# Side chains at the interface: a minibinder and a predicted DNA-binding protein

Our target is a predicted DNA-binding protein.

Target sequence: MNIEEIRDFCLSLQGTTESFPFDETTLVFKVMGKMYCLMNLEGEPGVSLKNTPDKVLEMREQYDCVIEAYHMNKVHWNTVMIDHPLPDAKLREWITDSYELVVSGLTRKLREELKNIKI

Starting minibinder: SMAAVERLYDRMVAYIERQGQDEAAARFEEKFARYMRENPGTAADAAIDAAQFLFELVTGQDWRANQ

Modelled complex:
Amino acid sequence: MNIEEIRDFCLSLQGTTESFPFDETTLVFKVMGKMYCLMNLEGEPGVSLKNTPDKVLEMREQYDCVIEAYHMNKVHWNTVMIDHPLPDAKLREWITDSYELVVSGLTRKLREELKNIKI
Amino acid sequence: SMAAVERLYDRMVAYIERQGQDEAAARFEEKFARYMRENPGTAADAAIDAAQFLFELVTGQDWRANQ
């Protein structure tokens, strides 16, 4: 997947917003104010995604394109290098996993608010 | 909690200053203050994630690896 396809996929997930909160080159996708995907637009292109600590380590072991996260906590985050071979369906799966993990950590109030956001 | 965010922030600033990097400490403080102003209502865990990003952006070092 390229940058535009990744952006379009993230924005298709309910309640997603995009911004540049840290610098001009890191595009950040949030759900209910919490980051779930960070995309590096310059240098080595990659997306940083959240998962459980065990899954993070398993992904690094199994996939050559998965490395320690840029700038984020390396226990819960990986960076997926998007200039390496990976099936599009696998990257969509991992983006969705990150989104769902972040949503699962929201308060009940915020999860209810998220459900009421209309397309 | 926001008290935990404040404690983490203070430790990060102190660490950068102990490295003799006063300009980097000022950059970190400015960027974090801007983030919090532009993202009102940020929960404590999200603020911690932002502080981690900004610490590494400014220093080139992983905060957790230096603890």

Every structure and every change in binding described here is a computed prediction, not a measurement.

## Helix 3 and the loop beyond it

We begin in the binder's third helix with Q52Y, which ranks lower than the starting design. The glutamine only grazes the target's H71 and N73, so there seems little to lose. But the tyrosine mutant cannot be placed on the target with confidence, and we have no contacts to explain the drop. The starting design remains our incumbent, the best so far and the basis for the next mutant.

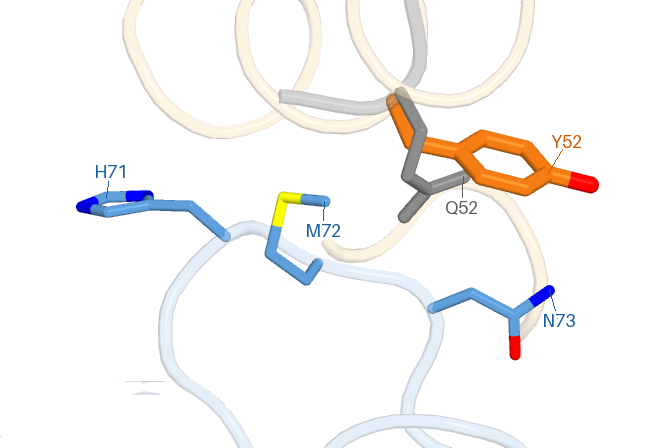
Q52Y beside the target's H71, M72 and N73, with the old side chain in gray, the new one in orange and target residues in blue. Here and below, any dashes link polar atoms that lie close in one sampled model; the discussion ignores those that don't recur across predictions.

Now take two mutations together in the same helix, D45T and A50L. Predicted affinity falls. In the incumbent, D45 forms a salt bridge with the target's K34, and A50 rests against the target's F22. The mutant has no reliable bound structure. Losing the charge could hurt, and so could forcing a leucine into the space of a methyl group. We cannot separate the two, and neither is kept.

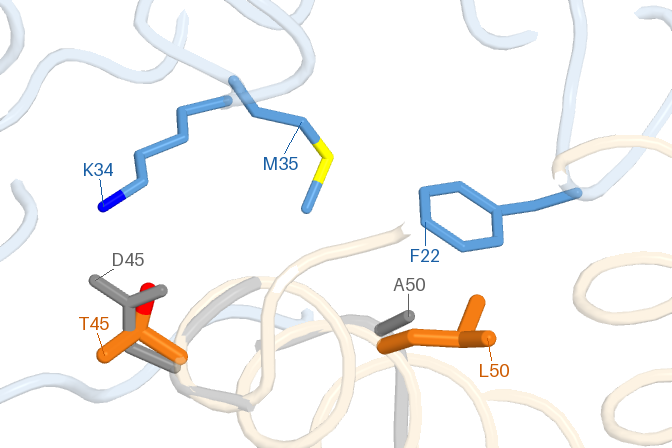
D45T and A50L, laid onto the incumbent's pose, near the target's F22, K34 and M35.

F53I, also in helix 3, is predicted to destabilize the complex. Consider how much this phenylalanine does: it touches the target's F22, T26, L38, H71 and M72, and its backbone hydrogen-bonds to that of H71. Isoleucine is hydrophobic too, but it is shorter and branched, and probably cannot cover the same surface. The mutant's placement is uncertain, and F53 stays.

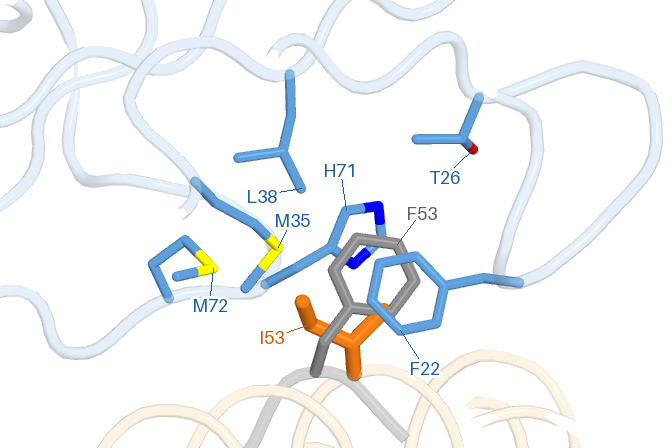
F53I among the target's F22, T26, M35, L38, H71 and M72.

We move to the binder's C-terminal loop for D62S, and predicted affinity rises. The aspartate lies against the target's K74 without forming a salt bridge, whereas the serine makes a hydrogen bond to that lysine. A well-placed hydroxyl seems to be worth more here than an opposite charge that is merely nearby. This mutant becomes the incumbent.

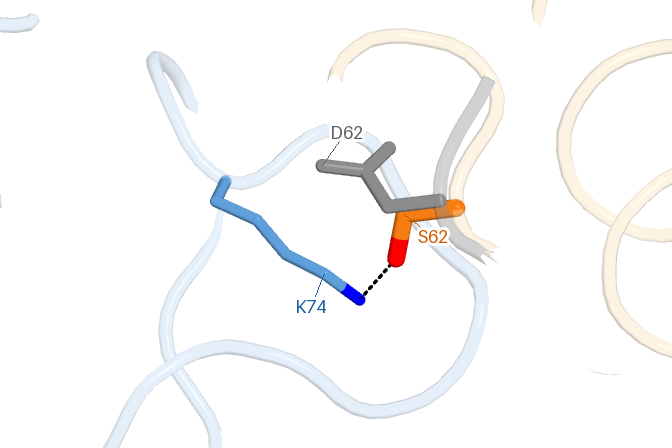
D62S next to the target's K74.

Back in helix 3, the pair D45E and A50V ranks far lower. Both mutations look conservative, yet no dependable pose emerges. Glutamate keeps the charge that pairs with the target's K34 but holds it farther out. Valine adds branched bulk against the target's F22 and suits a helix less well than alanine. Either could be responsible, and both are dropped.

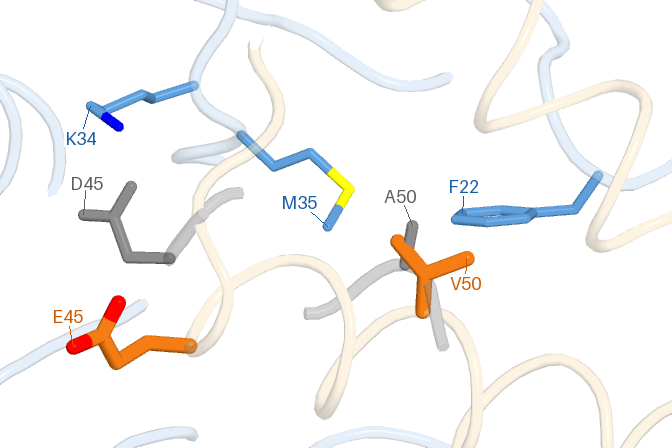
D45E and A50V with the target's F22, K34 and M35.

The next mutant combines D49Y in helix 3 with R64D in the terminal loop. Its predicted affinity is far lower. The incumbent's D49 sits against the target's M72, while its R64 has no consistent partner at this stage. We might suspect crowding by the tyrosine, but without a trustworthy model of the complex we cannot clear the charge reversal either. The incumbent stands.

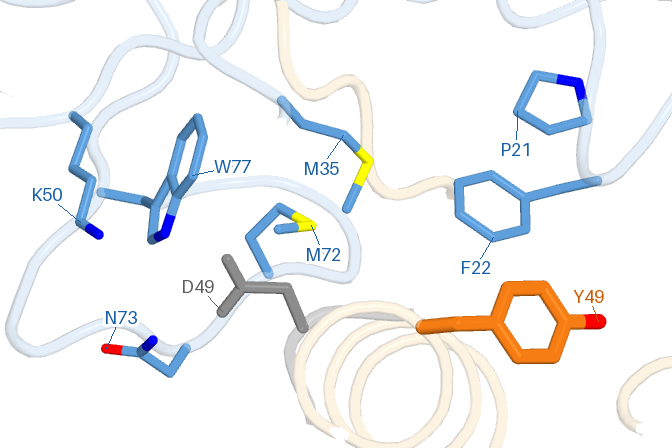
D49Y, superimposed on the incumbent's pose, with target residues including M35, K50, M72 and W77.

What about E56S, toward the end of helix 3? It is predicted to stabilize the complex greatly. The glutamate looks well employed: it leans on the target's H71, hydrogen-bonds to that residue's backbone and forms a salt bridge with the target's K74. Serine gives up the salt bridge but still touches H71 and hydrogen-bonds to it. Perhaps the short side chain lets the helix settle more comfortably, with less cost in stripping water from a charge. We carry S56 forward alongside S62.

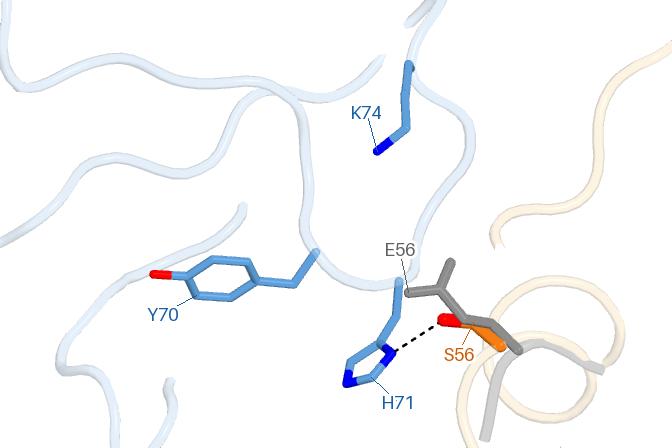
E56S with the target's Y70, H71 and K74.

## The face formed by helices 2 and 3

Now K31R in helix 2 arrives together with Q52Y in helix 3, and the mutant ranks higher. Where the lysine only brushes the target's F22, arginine hydrogen-bonds to its backbone. The binder's Q52, which by now has a hydrogen bond to the target's N73, gives way to a ring lying against M72 and N73. Elsewhere, the binder's D49 and S56 gain contact with the target's M35 and Y70, respectively, and the backbone bond from binder F53 to target H71 is regained.

Remember that Q52Y alone ranks lower in the starting design. The arginine may supply the gain, or the tyrosine may fit better once the serines are present. This pair cannot tell us which, and both mutations enter the incumbent.

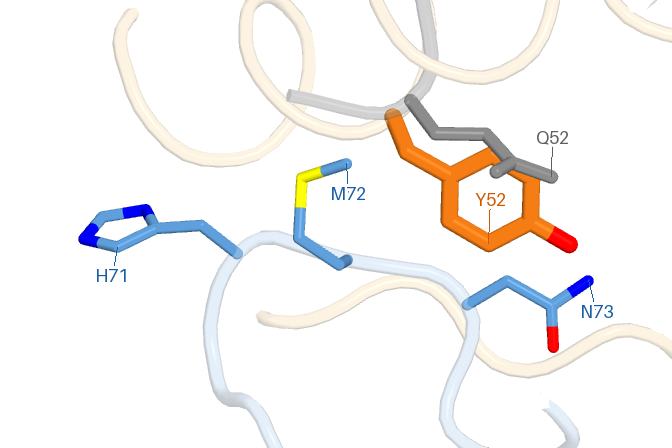
Q52Y, here made together with K31R, beside the target's H71, M72 and N73.

With Y35F in helix 2, predicted affinity falls. This is a clean comparison, because only a hydroxyl is removed. The ring still lies against the target's P21 and F22, but the hydrogen bond to the target's K30 is gone. That bond appears to contribute, and we keep the tyrosine.

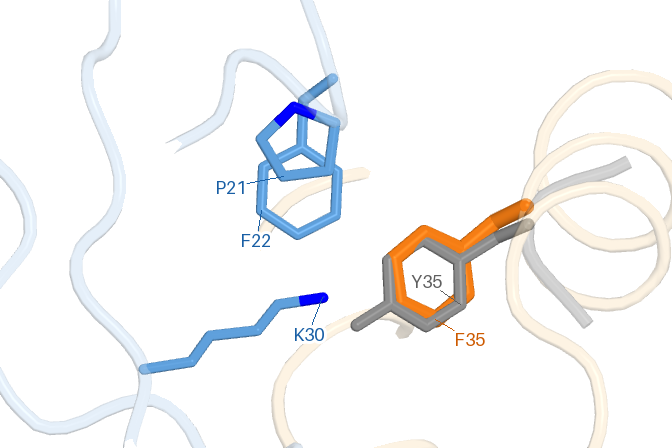
Y35F with the target's P21, F22 and K30.

F53N, in helix 3, is predicted to destabilize the complex severely. A small polar amide replaces the ring that spans the target's F22, T26, L38, H71 and M72, and no convincing bound arrangement is found. The drop is larger than with isoleucine, although the backgrounds differ. That makes sense if this site needs both nonpolar surface and the reach of a ring. Again F53 stays.

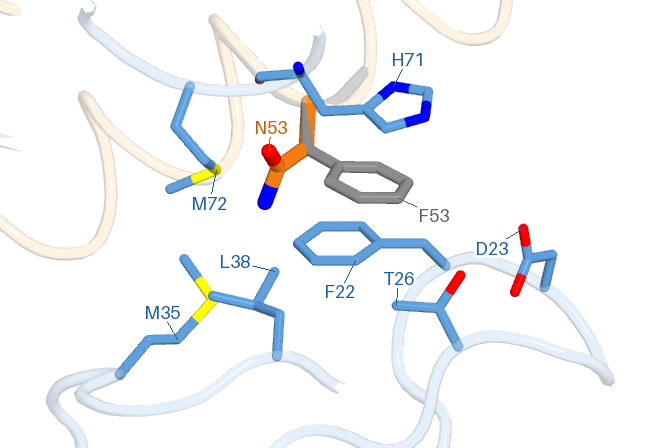
F53N, laid onto the incumbent's pose, with target residues including F22, T26, L38, H71 and M72.

## The flanks near the target's Y70 and K34

Q61R, in the terminal loop, leaves predicted affinity about the same. The glutamine makes only glancing contact with the target's Y70. The arginine does hydrogen-bond to Y70, but through its own backbone, so the new side chain may have little to add. The incumbent keeps Q61.

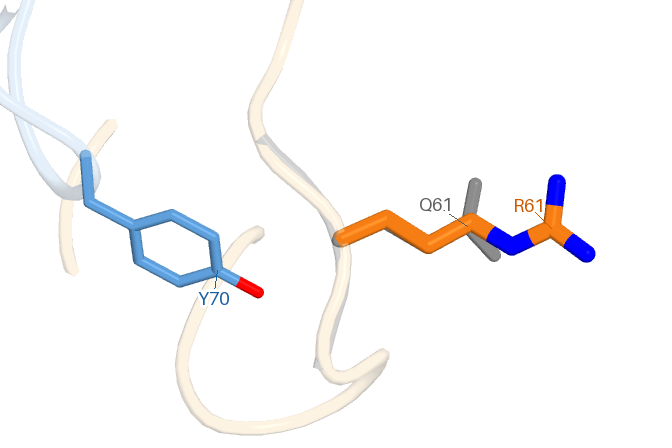
Q61R near the target's Y70.

Early in helix 3, A46Y ranks far lower. The alanine sits against the target's K34, and the tyrosine reaches both G33 and K34. But look along the rest of the helix: the binder's D45 loses its packing against K34, its Y52 leaves the target's M72, and its F53 loses the backbone bond to the target's H71. The large ring probably nudges the helix out of position, so A46 is retained.

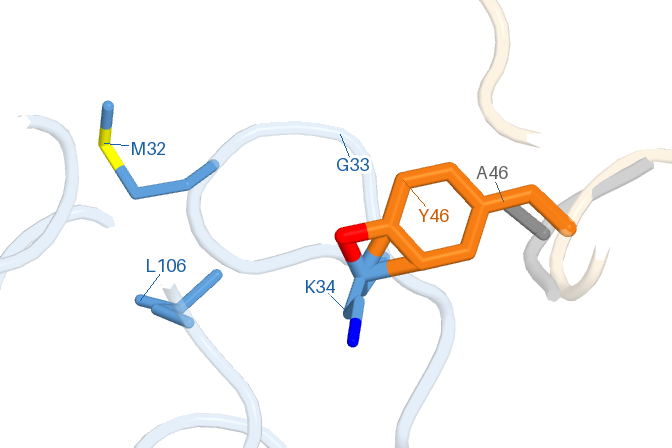
A46Y with the target's M32, G33, K34 and L106.

Next come D45Y in helix 3 and S62V in the terminal loop, and predicted affinity falls sharply. Tyrosine still touches the target's K34 but cannot form the salt bridge. The incumbent's S62 now nestles against the target's Y70 and hydrogen-bonds to both the Y70 backbone and K74, whereas valine simply rests against K74. Also lost are the contacts of binder A46 with target K34 and binder S56 with target Y70, along with the backbone bond from binder F53 to target H71. Each mutation removes polar interactions, so we cannot assign the loss to just one. Neither goes forward.

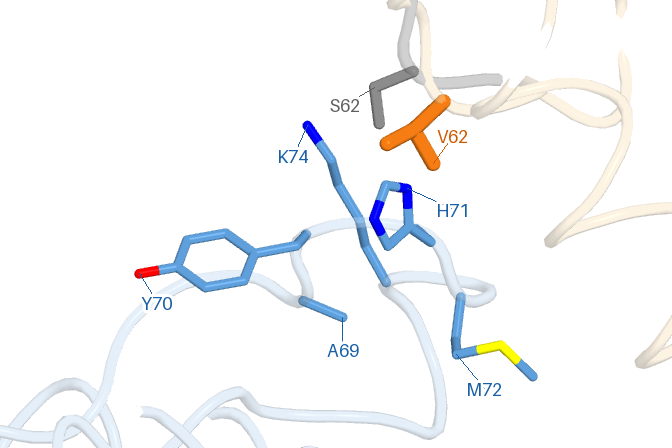
S62V with the target's A69, Y70, H71, M72 and K74.

## Around the target's F22 and K74

R31P, in helix 2, is predicted to destabilize the complex strongly. The arginine's hydrogen bond to the backbone of the target's F22 disappears, and proline finds no lasting contact. Proline also lacks the amide hydrogen that a helix relies on, so part of the cost may lie in the binder's own fold. We keep R31, without taking this result as the value of its hydrogen bond alone.

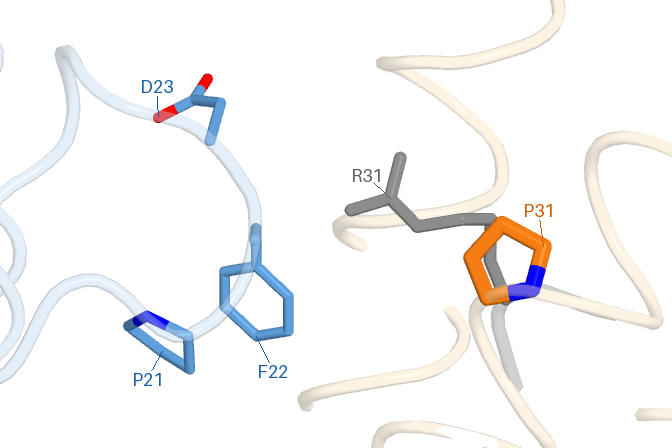
R31P beside the target's P21, F22 and D23.

One turn along that helix, Y35R ranks far lower. The tyrosine offers a ring to the target's P21 and F22 and a hydroxyl to its K30. Arginine removes the ring and would bring a positive charge toward that lysine, which may be why it fares worse than phenylalanine does. This remains an inference, since the mutant's position on the target is unresolved. Y35 stays.

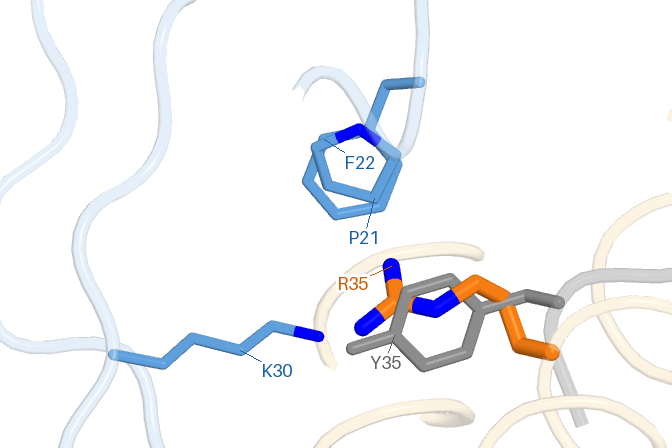
Y35R, superimposed on the incumbent's pose, with the target's P21, F22 and K30.

For W63F, in the terminal loop, predicted affinity is essentially unchanged. Either ring only skims the target's K74. Elsewhere, the binder's D49 gains a salt bridge to the target's K50 and a hydrogen bond to its W77, while the binder's S56 loses contact with the target's Y70. These shifts bring no clear net benefit, and the incumbent keeps its tryptophan.

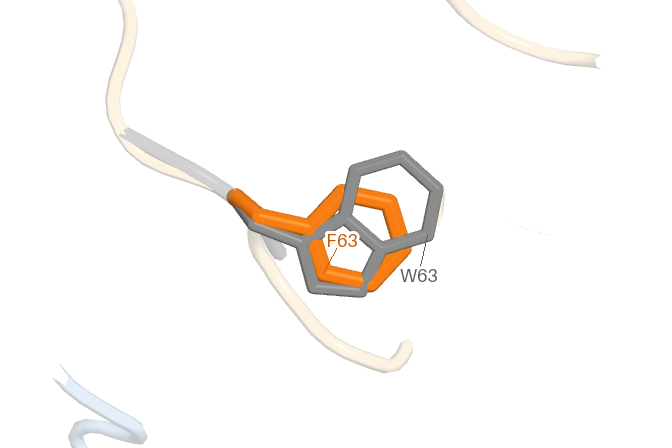
W63F, with no target residue close enough to be drawn.

Put F53Y in helix 3 together with R64D in the terminal loop, and the mutant ranks about level with the incumbent. Tyrosine preserves the phenylalanine's contacts and adds a hydrogen bond to the target's T26. The binder's R64 by now forms a salt bridge with the target's E68 and lies against its K74; aspartate does neither. The binder's S56 also slips away from the target's Y70. A gain and a loss may be cancelling, or both mutations may matter little. Neither is adopted.

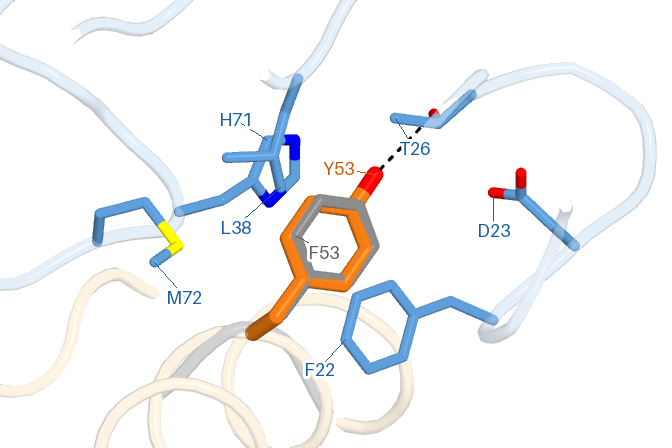
F53Y among the target's F22, D23, T26, L38, H71 and M72.

## Beside the target's K30 and K50

With N39D, in the loop between helices 2 and 3, predicted affinity is lower. You might expect an acid to suit the target's K30, but the asparagine's hydrogen bond to that lysine is replaced by only faint contact with K30 and G33. The binder's D49 and Y52 also lose their contacts with the target's M35 and M72, respectively, and its F53 loses the backbone bond to the target's H71. Geometry seems to count for more than charge here, and N39 remains.

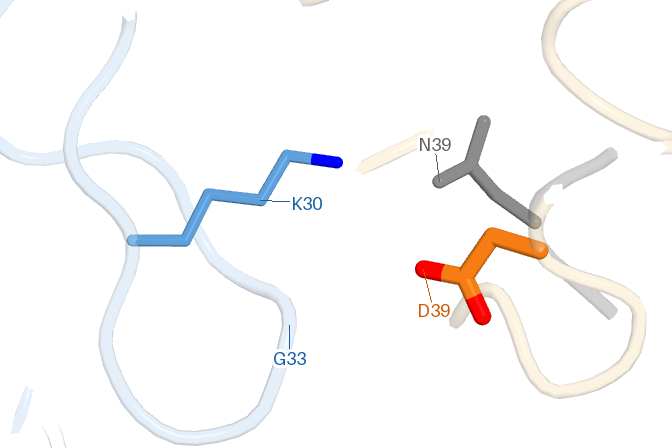
N39D near the target's K30 and G33.

D49E lengthens a helix 3 side chain by one methylene, and it ranks lower. The aspartate fits against the target's M35, M72 and W77. Glutamate gives up M35, keeps the others, and adds a salt bridge to the target's K50 and a hydrogen bond to W77. Meanwhile, binder A46 parts from target K34, binder Y52 parts from target M72, and the backbone bond from binder F53 to target H71 is lost. The longer side chain plausibly gains its local bonds at the expense of the whole helix's fit, so we keep D49.

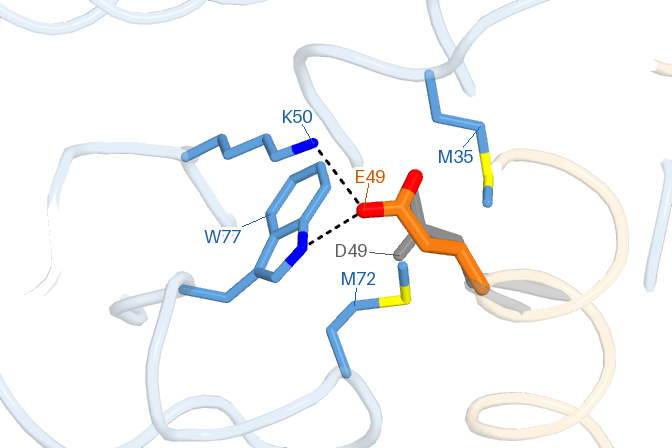
D49E with the target's M35, K50, M72 and W77.

## The interface as a whole

The best design overall carries K31R, Q52Y, E56S and D62S. It ranks far higher than the starting design, and its interface is predicted with confidence.

Final sequence: SMAAVERLYDRMVAYIERQGQDEAAARFEERFARYMRENPGTAADAAIDAAYFLFSLVTGQSWRANQ

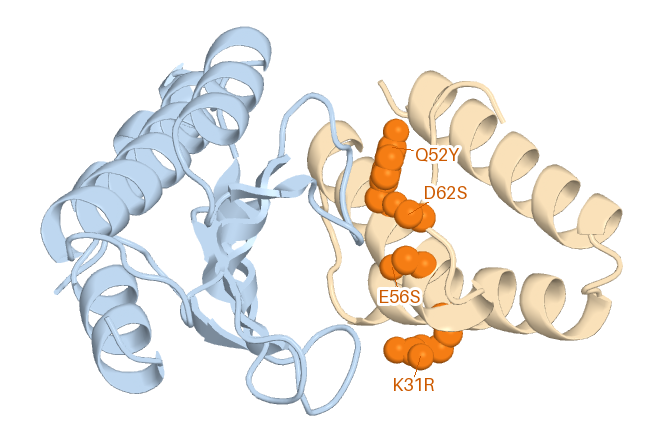
The whole final complex, with the target in pale blue, the binder in pale orange and the side chains that differ from the start as orange spheres.

So what does this target want? At the center, the predictions favor an aromatic ring at binder position 53, spanning the target's F22, T26, L38, H71 and M72. Phenylalanine serves, and tyrosine may too, though we see it only in a double mutant. The binder's A50, L54 and L57 add nonpolar surface around the target's F22. Position 35 does best with tyrosine, whose ring joins that cluster while its hydroxyl reaches the target's K30.

Around this center, the predictions favor well-placed polar groups. The clearest cases are the small serines at binder positions 56 and 62, facing the target's Y70, H71 and K74. Neutral asparagine is preferred at 39, and the shorter acid, aspartate, at 49. The binder's R31 and Y52 are supported as a pair, and its D45 appears to suit the target's K34, though it is never changed alone. Positions 61 and 63 tolerate the mutations tried.

The predictions disfavor losing the ring at binder position 35 or 53, putting proline into helix 2, and adding bulk at 46 or 49, and possibly at 50. Above all, they favor keeping helix 3 seated along its length, with its backbone bond to the target's H71 intact, over gaining a local contact that disturbs that fit.